The starting design was a 63-residue minibinder with three helices, set against a UPF0098 family protein from Halobacteriales. All structures and outcomes described here were computed, not measured.

Target sequence: MRRRELVAALPAVLSAGCTIGGEPERAGENDFSVALPGLEDGLLPERYTCDGTGESPPLRIEGVPDAAESIAVIGEWLRGYTPQTIWLLWGVPATDPLELPAGIPDRERLDSPEGASQGLNGGGTVGYRSPCHETADDQAYRFIAHALPERLDLAPGADRDAFDDAIERDLSAVSSTSLRVRYERFPEERSS

Starting binder sequence: MSPDDAPPEEYAEFLRLRARLARGEVIDDPAQRKLLRYFLIYLYADPEYQADYYRAEAERARR

Predicted structure:
Amino acid sequence: MRRRELVAALPAVLSAGCTIGGEPERAGENDFSVALPGLEDGLLPERYTCDGTGESPPLRIEGVPDAAESIAVIGEWLRGYTPQTIWLLWGVPATDPLELPAGIPDRERLDSPEGASQGLNGGGTVGYRSPCHETADDQAYRFIAHALPERLDLAPGADRDAFDDAIERDLSAVSSTSLRVRYERFPEERSS
Amino acid sequence: MSPDDAPPEEYAEFLRLRARLARGEVIDDPAQRKLLRYFLIYLYADPEYQADYYRAEAERARR
């Protein structure tokens, strides 16, 4: 856990408000971000929920740190004392920008993204578990992207605890960003 | 990521638990331990918190 120089490469962030090249912000180091193409007003499109086909959403990840070799993605339902897992994906080759397609299949090992793996969601199945809360309300969900200096040493099909153990082993070298989305079910019960 | 990314109720509970850790307490409740770990990994990269967290977990594990 002594990657201080690379993690602390943030002298470029702090010292200058400056970066290499004299700009305070650089893609890949200061503006690591995740977006969902087609998101409007923060509302998760029905296509990626149980009110539609329920396939995984596309994600666009930008500003990937130069030191990153892999990307991991976690989907969460922000309900209860700690969030419930709806998606675990890791081992995605780090590129900048990184574009993940919609509809990643429910498999432990993926051909595309090449070499990537998926784990168990909170329902005990592999892959993306589409949002499907049963109340007529507005619920929050989150997609977290982690940039990692190496591929996680984690068997395909692992659960969230194993995933978190793997992340914790290299905690100081992980860069993270997230996107919060809303999903509203049964809007007719709340208004006409 | 930062604490602002947590739901407000969970962040408030985290702060209460963090204060207990700072006073040297050990947290035994499984749900509270999951919340502390979630903040450790995803939301709160404070070195003093990390030290308190690992101290408390080590003390609990000696049981």
């Amino acid at each position: 856990m002594r990657r201080r120089e690379l993690v602390a490469a943030l002298p470029a962030v702090l010292s200058a408000g400056c970066t290499i090249g004299g700009e305070p912000e650089r893609a890949g180091e200061n503006d690591f971000s995740v977006a969902l193409p087609g998101l409007e007003d923060g509302l998760l499109p029905e296509r990626y929920t149980c009110d539609g086909t329920g396939e995984s959403p596309p994600l666009r990840i930008e500003g990937v740190p130069d030191a990153a070799e892999s990307i991991a993605v976690i989907g969460e339902w922000l309900r209860g004392y700690t969030p419930q897992t709806i998606w675990l994906l890791w081992g995605v080759p780090a590129t900048d920008p990184l574009e993940l397609p919609a509809g990643i299949p429910d498999r432990e090992r993926l051909d595309s993204p090449e070499g990537a793996s998926q784990g168990l969601n909170g329902g005990g199945t592999v892959g993306y578990r589409s949002p499907c809360h049963e109340t007529a309300d507005d619920q929050a969900y989150r997609f977290i992207a982690h940039a990692l200096p190496e591929r996680l040493d984690l068997a395909p099909g692992a659960d969230r605890d194993a995933f978190d153990d793997a992340i914790e082993r290299d905690l100081s070298a992980v860069s993270s960003t997230s996107l919060r989305v809303r999903y509203e079910r049964f809007p007719e019960e709340r208004s006409s | 990521m930062s604490p602002d990314d947590a739901p407000p109720e969970e962040y408030a509970e985290f702060l209460r638990l963090r204060a207990r850790l700072a006073r040297g307490e050990v947290i035994d409740d499984p749900a509270q331990r999951k919340l502390l770990r979630y903040f450790l990994i995803y939301l709160y990269a404070d070195p003093e918190y990390q030290a308190d967290y690992y101290r408390a977990e080590a003390e609990r594990a000696r049981r």

The binder's second helix made most of the contact, lying against a target helix bearing Asp164, Asp165 and Glu168, strand residues including Glu76 and Arg142, and the loop from Tyr81 to Pro83. The first helix also met that loop, the third reached Glu168, and the N-terminal tail lay on the strands. This design was the initial template, meaning the best design so far, from which each mutant was made and against which it was judged.

The first mutant had alanine in place of Asp5, lysine in place of Glu13 and phenylalanine in place of Tyr38. Asp5 had made backbone hydrogen bonds with the target's Arg142 and Arg180, Glu13 had hydrogen-bonded to target Tyr81, and Tyr38 to target Glu76 and Arg142. It ranked far worse, and no reliable pose emerged. Losing the tyrosine hydroxyl and reversing a charge may both have cost polar contacts, but swaps made together cannot be judged singly.

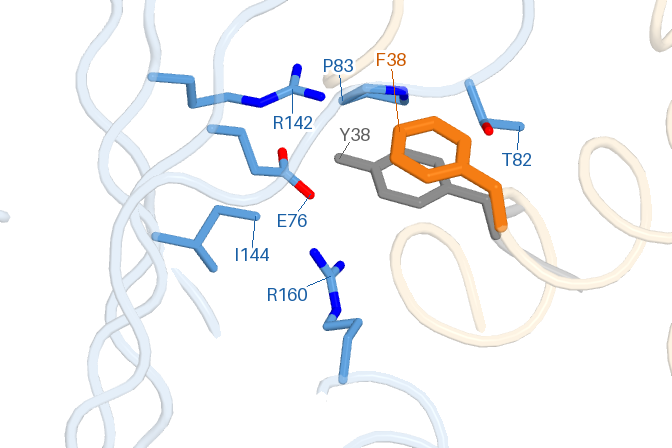
Phenylalanine (new, orange) in place of Tyr38 (old, gray), overlaid on the template's pose near target Glu76, Pro83 and Arg142 (blue). These views use one predicted model apiece and draw its polar contacts as dashes; the description keeps to bonds found in a majority of the models.

Next came tyrosine in place of Asp5, isoleucine in place of Gln32 and valine in place of Leu40. Asp5 lay by the target's arginines, Gln32 grazed its Tyr81, and Leu40 rested against its Glu168. Predicted binding was far weaker, with the binder's position uncertain. Isoleucine and valine branch close to the backbone and suit helices less well, which may have unsettled the second helix.

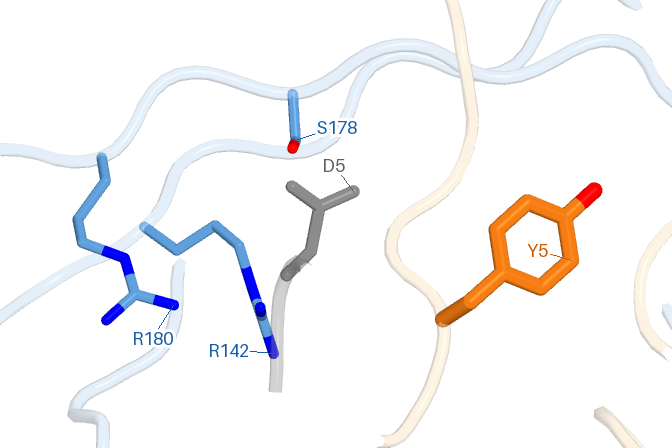
Tyrosine in place of Asp5, overlaid near target Arg142, Ser178 and Arg180.

Tyrosine in place of Asp5 was then combined with aspartate in place of Glu10 and tyrosine in place of Ile41. Glu10 had touched target Tyr81, while Ile41 nestled among target Asp164, Ile167, Glu168 and Leu171. The mutant ranked far worse and could not be placed reliably. An aromatic ring may have been too bulky for the isoleucine's niche.

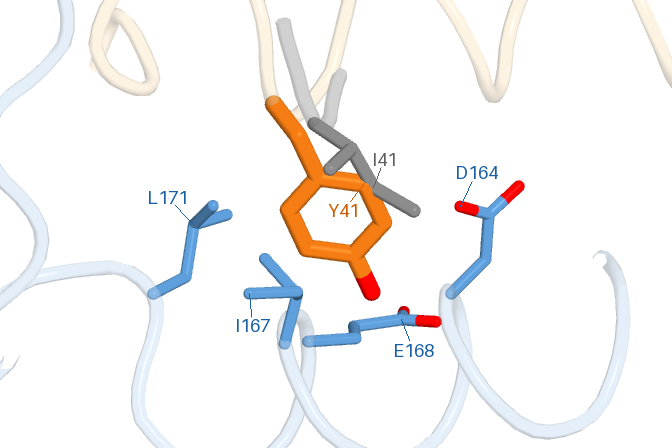
Tyrosine in place of Ile41, overlaid among target Asp164, Ile167, Glu168 and Leu171.

Another mutant carried threonine in place of Asp5 in the tail, proline in place of Arg37 and leucine in place of Tyr53. Arg37 had formed salt bridges with target Asp165 and Glu168, and Tyr53 had only brushed Glu168. This too ranked far worse, without a settled pose. Proline removes the positive charge and tends to break helices, making it the likeliest cause.

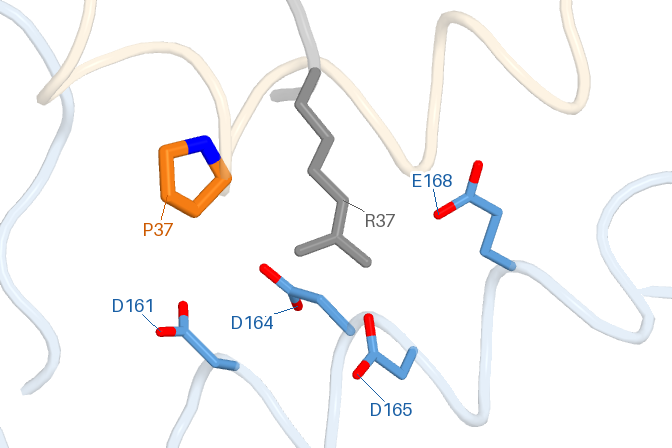
Proline in place of Arg37, overlaid beside target Asp164, Asp165 and Glu168.

Phenylalanine in place of Met1 came with leucine in place of Arg37 and glutamate in place of Leu40. Met1 had lain across target Ile144 and Ser176 to Ser178, and the other two faced the acidic helix. Predicted binding became much weaker, and the pose was unresolved. Removing a positive charge while adding a negative one near target Glu168 probably turned attraction into repulsion.

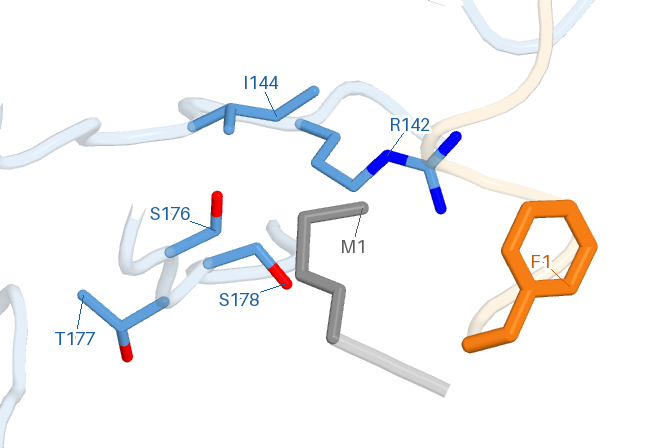
Phenylalanine in place of Met1, overlaid near target Ile144, Ser176 and Ser178.

Valine in place of Leu35, which touched target Tyr81 and Thr82, was paired with lysine in place of the salt-bridging Arg37. The pair ranked worse and gave no dependable pose. Both swaps shortened a side chain while keeping its chemical character, and the contacts did not explain the loss.

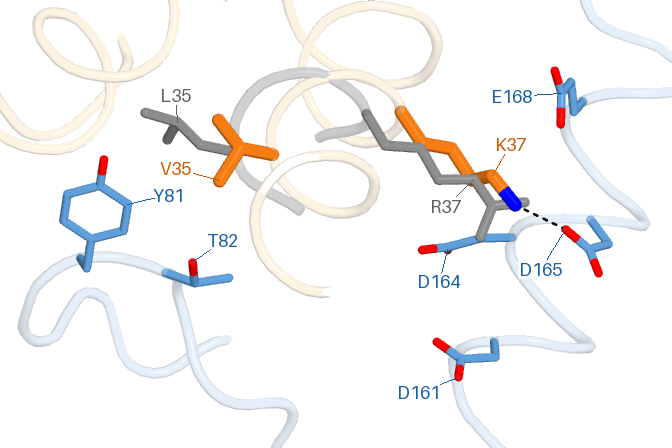
Lysine in place of Arg37 and valine in place of Leu35, with target Tyr81, Thr82, Asp165 and Glu168.

Lysine in place of Arg37, opposite the target's acids, was also tried with glutamate in place of Gln50, which skimmed target Leu171. This mutant ranked far worse, its placement in doubt. The added negative charge may have been unwelcome near an already acidic surface.

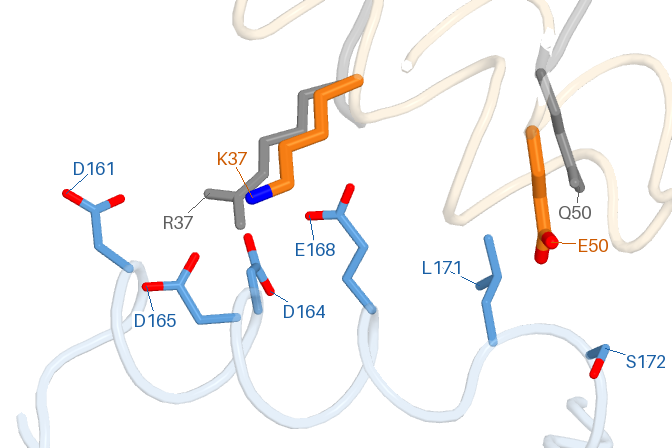
Lysine in place of Arg37 and glutamate in place of Gln50, overlaid near target Asp165, Glu168 and Leu171.

The next swaps were arginine in place of Gln32 and arginine in place of Lys34, residues in marginal contact with target Tyr81 and Thr82 respectively. Predicted binding was weaker, and no clear pose formed. Such slight contacts offered little explanation.

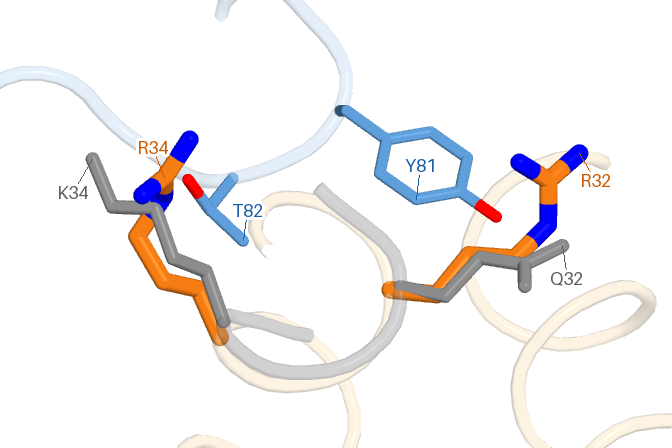
Arginine in place of both Lys34 and Gln32, overlaid beside target Tyr81 and Thr82.

Methionine in place of Glu10, valine in place of Leu35 and alanine in place of Arg62 followed. Glu10 and Leu35 had both met target Tyr81, with Leu35 also reaching Thr82, whereas Arg62 had no lasting target contact. The mutant ranked far better and became the template, carrying all three swaps forward.

The pose shifted. Met10 now lay against target Thr82 and Pro83, Val35 kept contact with Tyr81, and Ala62 stayed clear of the target. The binder's Arg37 gained a hydrogen bond to the backbone of target Asp164, while its Ala31 left Tyr81. A flexible, nonpolar methionine plausibly suited the loop's threonine and proline better than a charged glutamate, although no mutant isolated that swap.

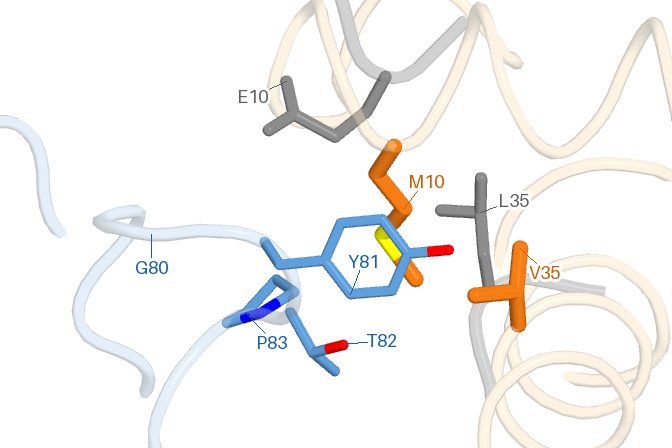
Methionine in place of Glu10 and valine in place of Leu35, beside target Tyr81, Thr82 and Pro83.

This template received glutamine in place of Met1 and leucine in place of Ile41. Met1 had been touching target Arg142, Ile144 and Ser178, and Ile41 target Asp164 and Glu168. Predicted binding was essentially unchanged, so the template stayed. In a shifted pose, Gln1 met target Ser176 and Thr177 and hydrogen-bonded to Ser178, while Leu41 kept the isoleucine's partners. The binder's Asp5 gained a backbone hydrogen bond with target Arg180, but its Leu40 lost Glu168. Gains and losses may have cancelled, with leucine a fair substitute of the same size.

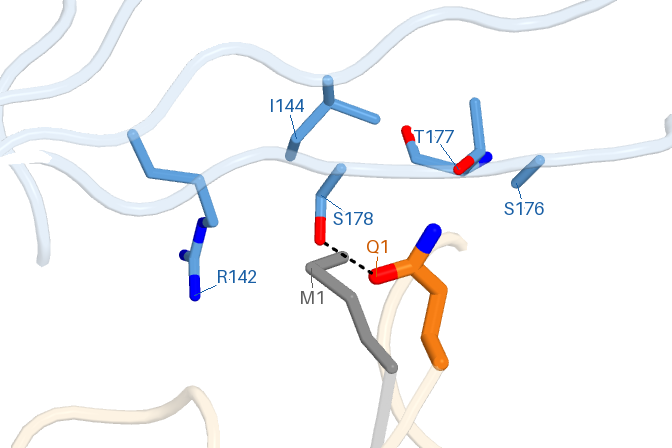
Glutamine in place of Met1, near target Ser176, Thr177 and Ser178.

Arginine in place of Glu9, glycine in place of Ile41 and arginine in place of Leu43 were tested together. Glu9 had grazed target Tyr81 and Leu43 target Arg142, while Ile41 sat against the acidic helix. The result ranked far worse and lacked a trustworthy pose. Glycine probably left a gap and loosened the helix, and Arg43 may have been repelled by the target's arginine.

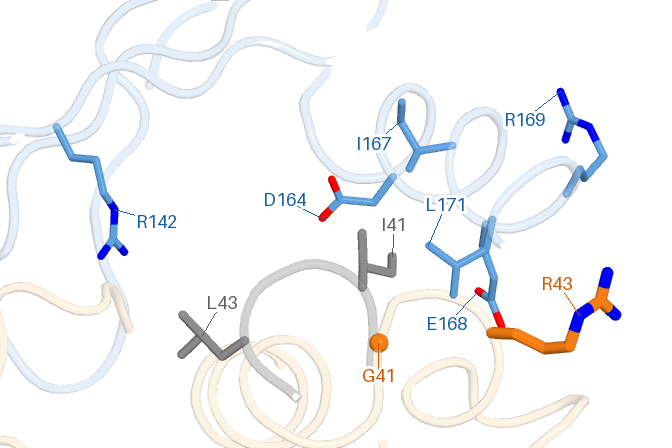
Glycine in place of Ile41 and arginine in place of Leu43, overlaid near target Arg142, Asp164 and Glu168.

Arginine in place of the peripheral Glu9 returned with isoleucine in place of Arg37 and tyrosine in place of Ile41, both of which had contacted target Asp164 and Glu168. Predicted binding fell sharply, and the binder found no definite position. Lost salt bridges and crowding by the ring were both plausible causes.

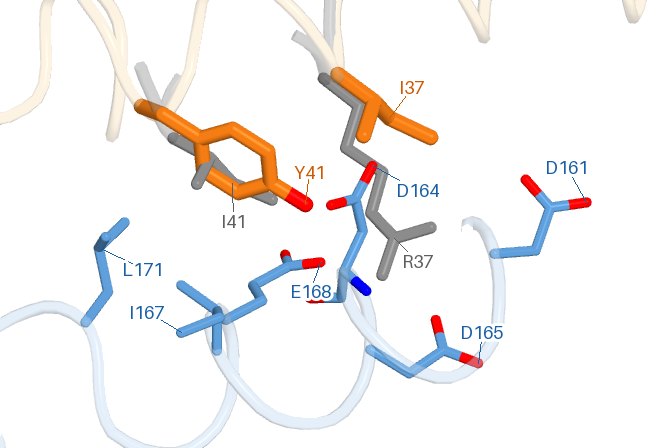
Tyrosine in place of Ile41 and isoleucine in place of Arg37, overlaid near target Asp164, Asp165 and Glu168.

Leucine in place of Met1, on the target's strands, accompanied asparagine in place of Tyr38, which had hydrogen-bonded to target Glu76 and Arg142 and leaned on Pro83. The mutant ranked far worse, with no secure pose. Since position 1 had accepted glutamine, suspicion fell on asparagine, probably too short to reach the tyrosine's partners.

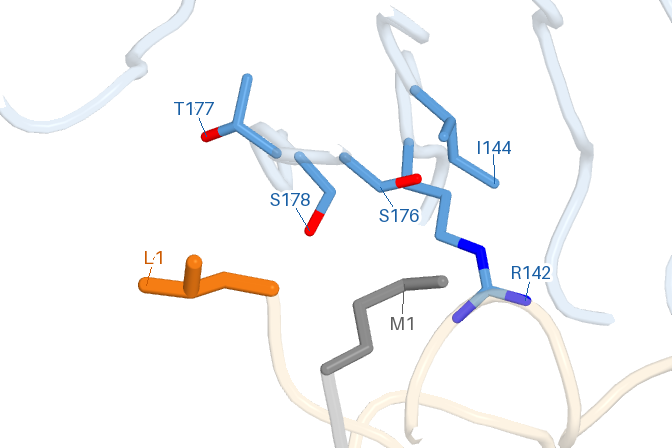
Leucine in place of Met1, near target Arg142, Ile144 and Ser178.

Then came tyrosine in place of Arg37, valine in place of Leu40 and lysine in place of Tyr53. All three original residues had met target Glu168, Tyr53 only lightly. Predicted binding was far weaker and the pose indeterminate. Position 37 had again lost its charge, and a lysine on the third helix apparently could not compensate.

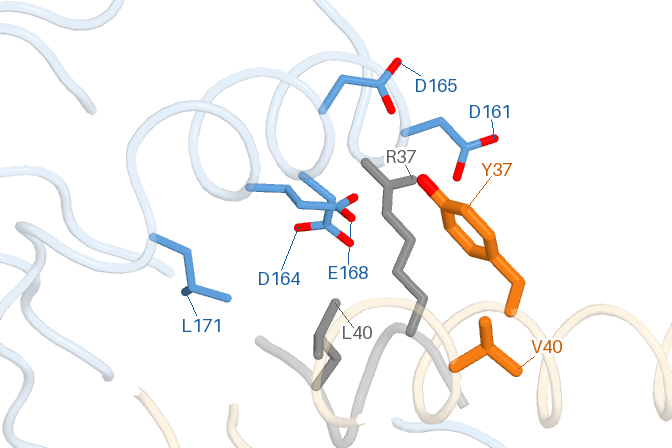
Tyrosine in place of Arg37 and valine in place of Leu40, overlaid near target Asp164, Asp165 and Glu168.

Leucine in place of Ala31 was joined by lysine in place of Arg37. Ala31 had no stable target contact in this template, while Arg37 held its salt bridges and its hydrogen bond to the backbone of target Asp164. The mutant ranked better, and both swaps passed into a new template.

Leu31 reached target Tyr81, and Lys37 kept the salt bridges to Asp165 and Glu168, though not the backbone bond. The binder's Lys34 settled against target Thr82, and its Tyr38 lost the hydrogen bond to Arg142. The larger leucine probably helped by covering the tyrosine ring. Lysine had appeared in two poorer mutants, so its effect seemed to depend on the accompanying residues.

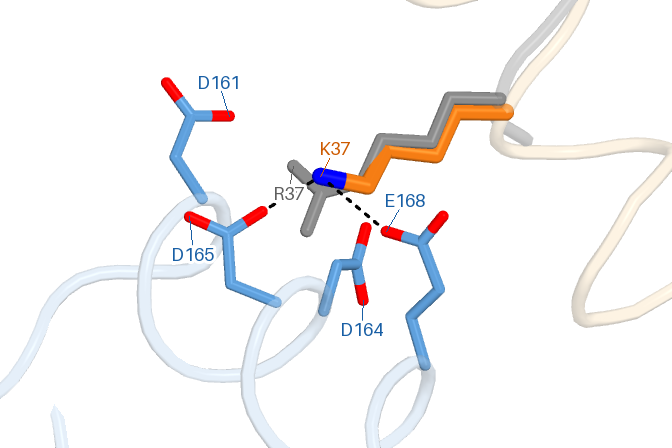
Lysine in place of Arg37, facing target Asp164, Asp165 and Glu168.

The following mutant had arginine in place of Lys37, histidine in place of Ile41 and glutamine in place of Tyr53. Lys37 had paired with the target's acids, Ile41 had touched its Asp164, Ile167 and Glu168, and Tyr53 had skimmed Glu168. It ranked far worse and yielded no credible pose. Arginine had served at position 37 before, so the polar histidine ring or the loss of Tyr53 was the likelier cause.

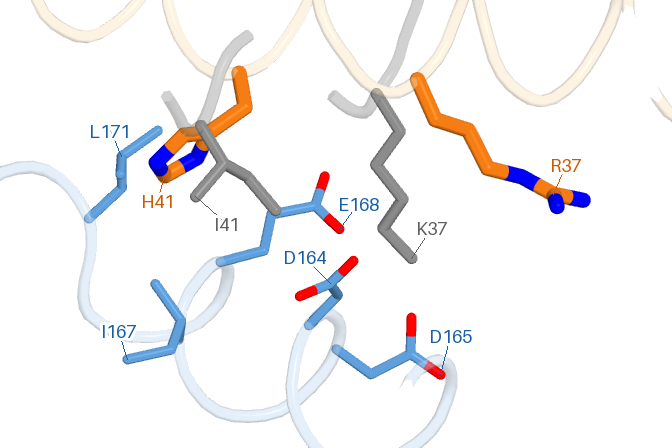
Histidine in place of Ile41 and arginine in place of Lys37, overlaid near target Asp164, Ile167 and Glu168.

The best design overall was the template carrying Met10, Leu31, Val35, Lys37 and Ala62. It ranked far better than the start, and its interface was predicted with confidence.

Final binder sequence: MSPDDAPPEMYAEFLRLRARLARGEVIDDPLQRKVLKYFLIYLYADPEYQADYYRAEAERAAR

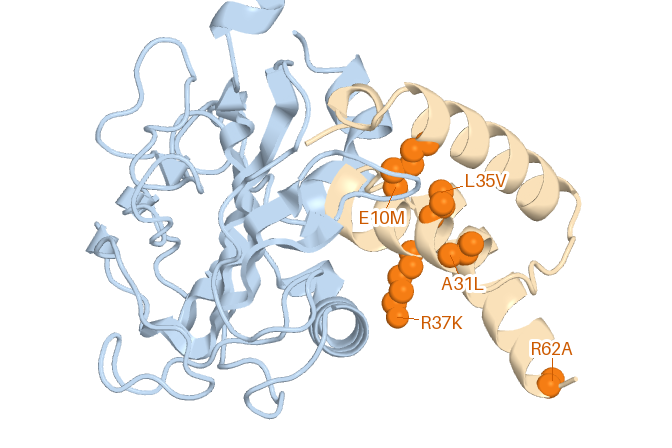
The final complex, with the target pale blue, the binder pale orange and side chains that differ from the start as orange spheres.

For this target, the predictions favor nonpolar side chains at binder positions 10, 31 and 35, around the target's Tyr81 to Pro83 loop, with binder Glu13 hydrogen-bonded to Tyr81. They favor lysine or arginine at 37, facing target Asp165 and Glu168, isoleucine or leucine at 41, and tyrosine at 38 to reach target Glu76. The best model also used binder Lys34 in a salt bridge with target Asp161, and the never-varied Tyr42 and Tyr54 in hydrogen bonds with target Asp164 and Glu168 respectively.

The predictions argue against an uncharged residue at 37, a ring or glycine at 41, replacing Tyr38, Asp5 or Leu40, and adding acids near the target's acidic helix. Each of these warnings rests on mutants with several swaps, so they describe patterns rather than the effects of single residues.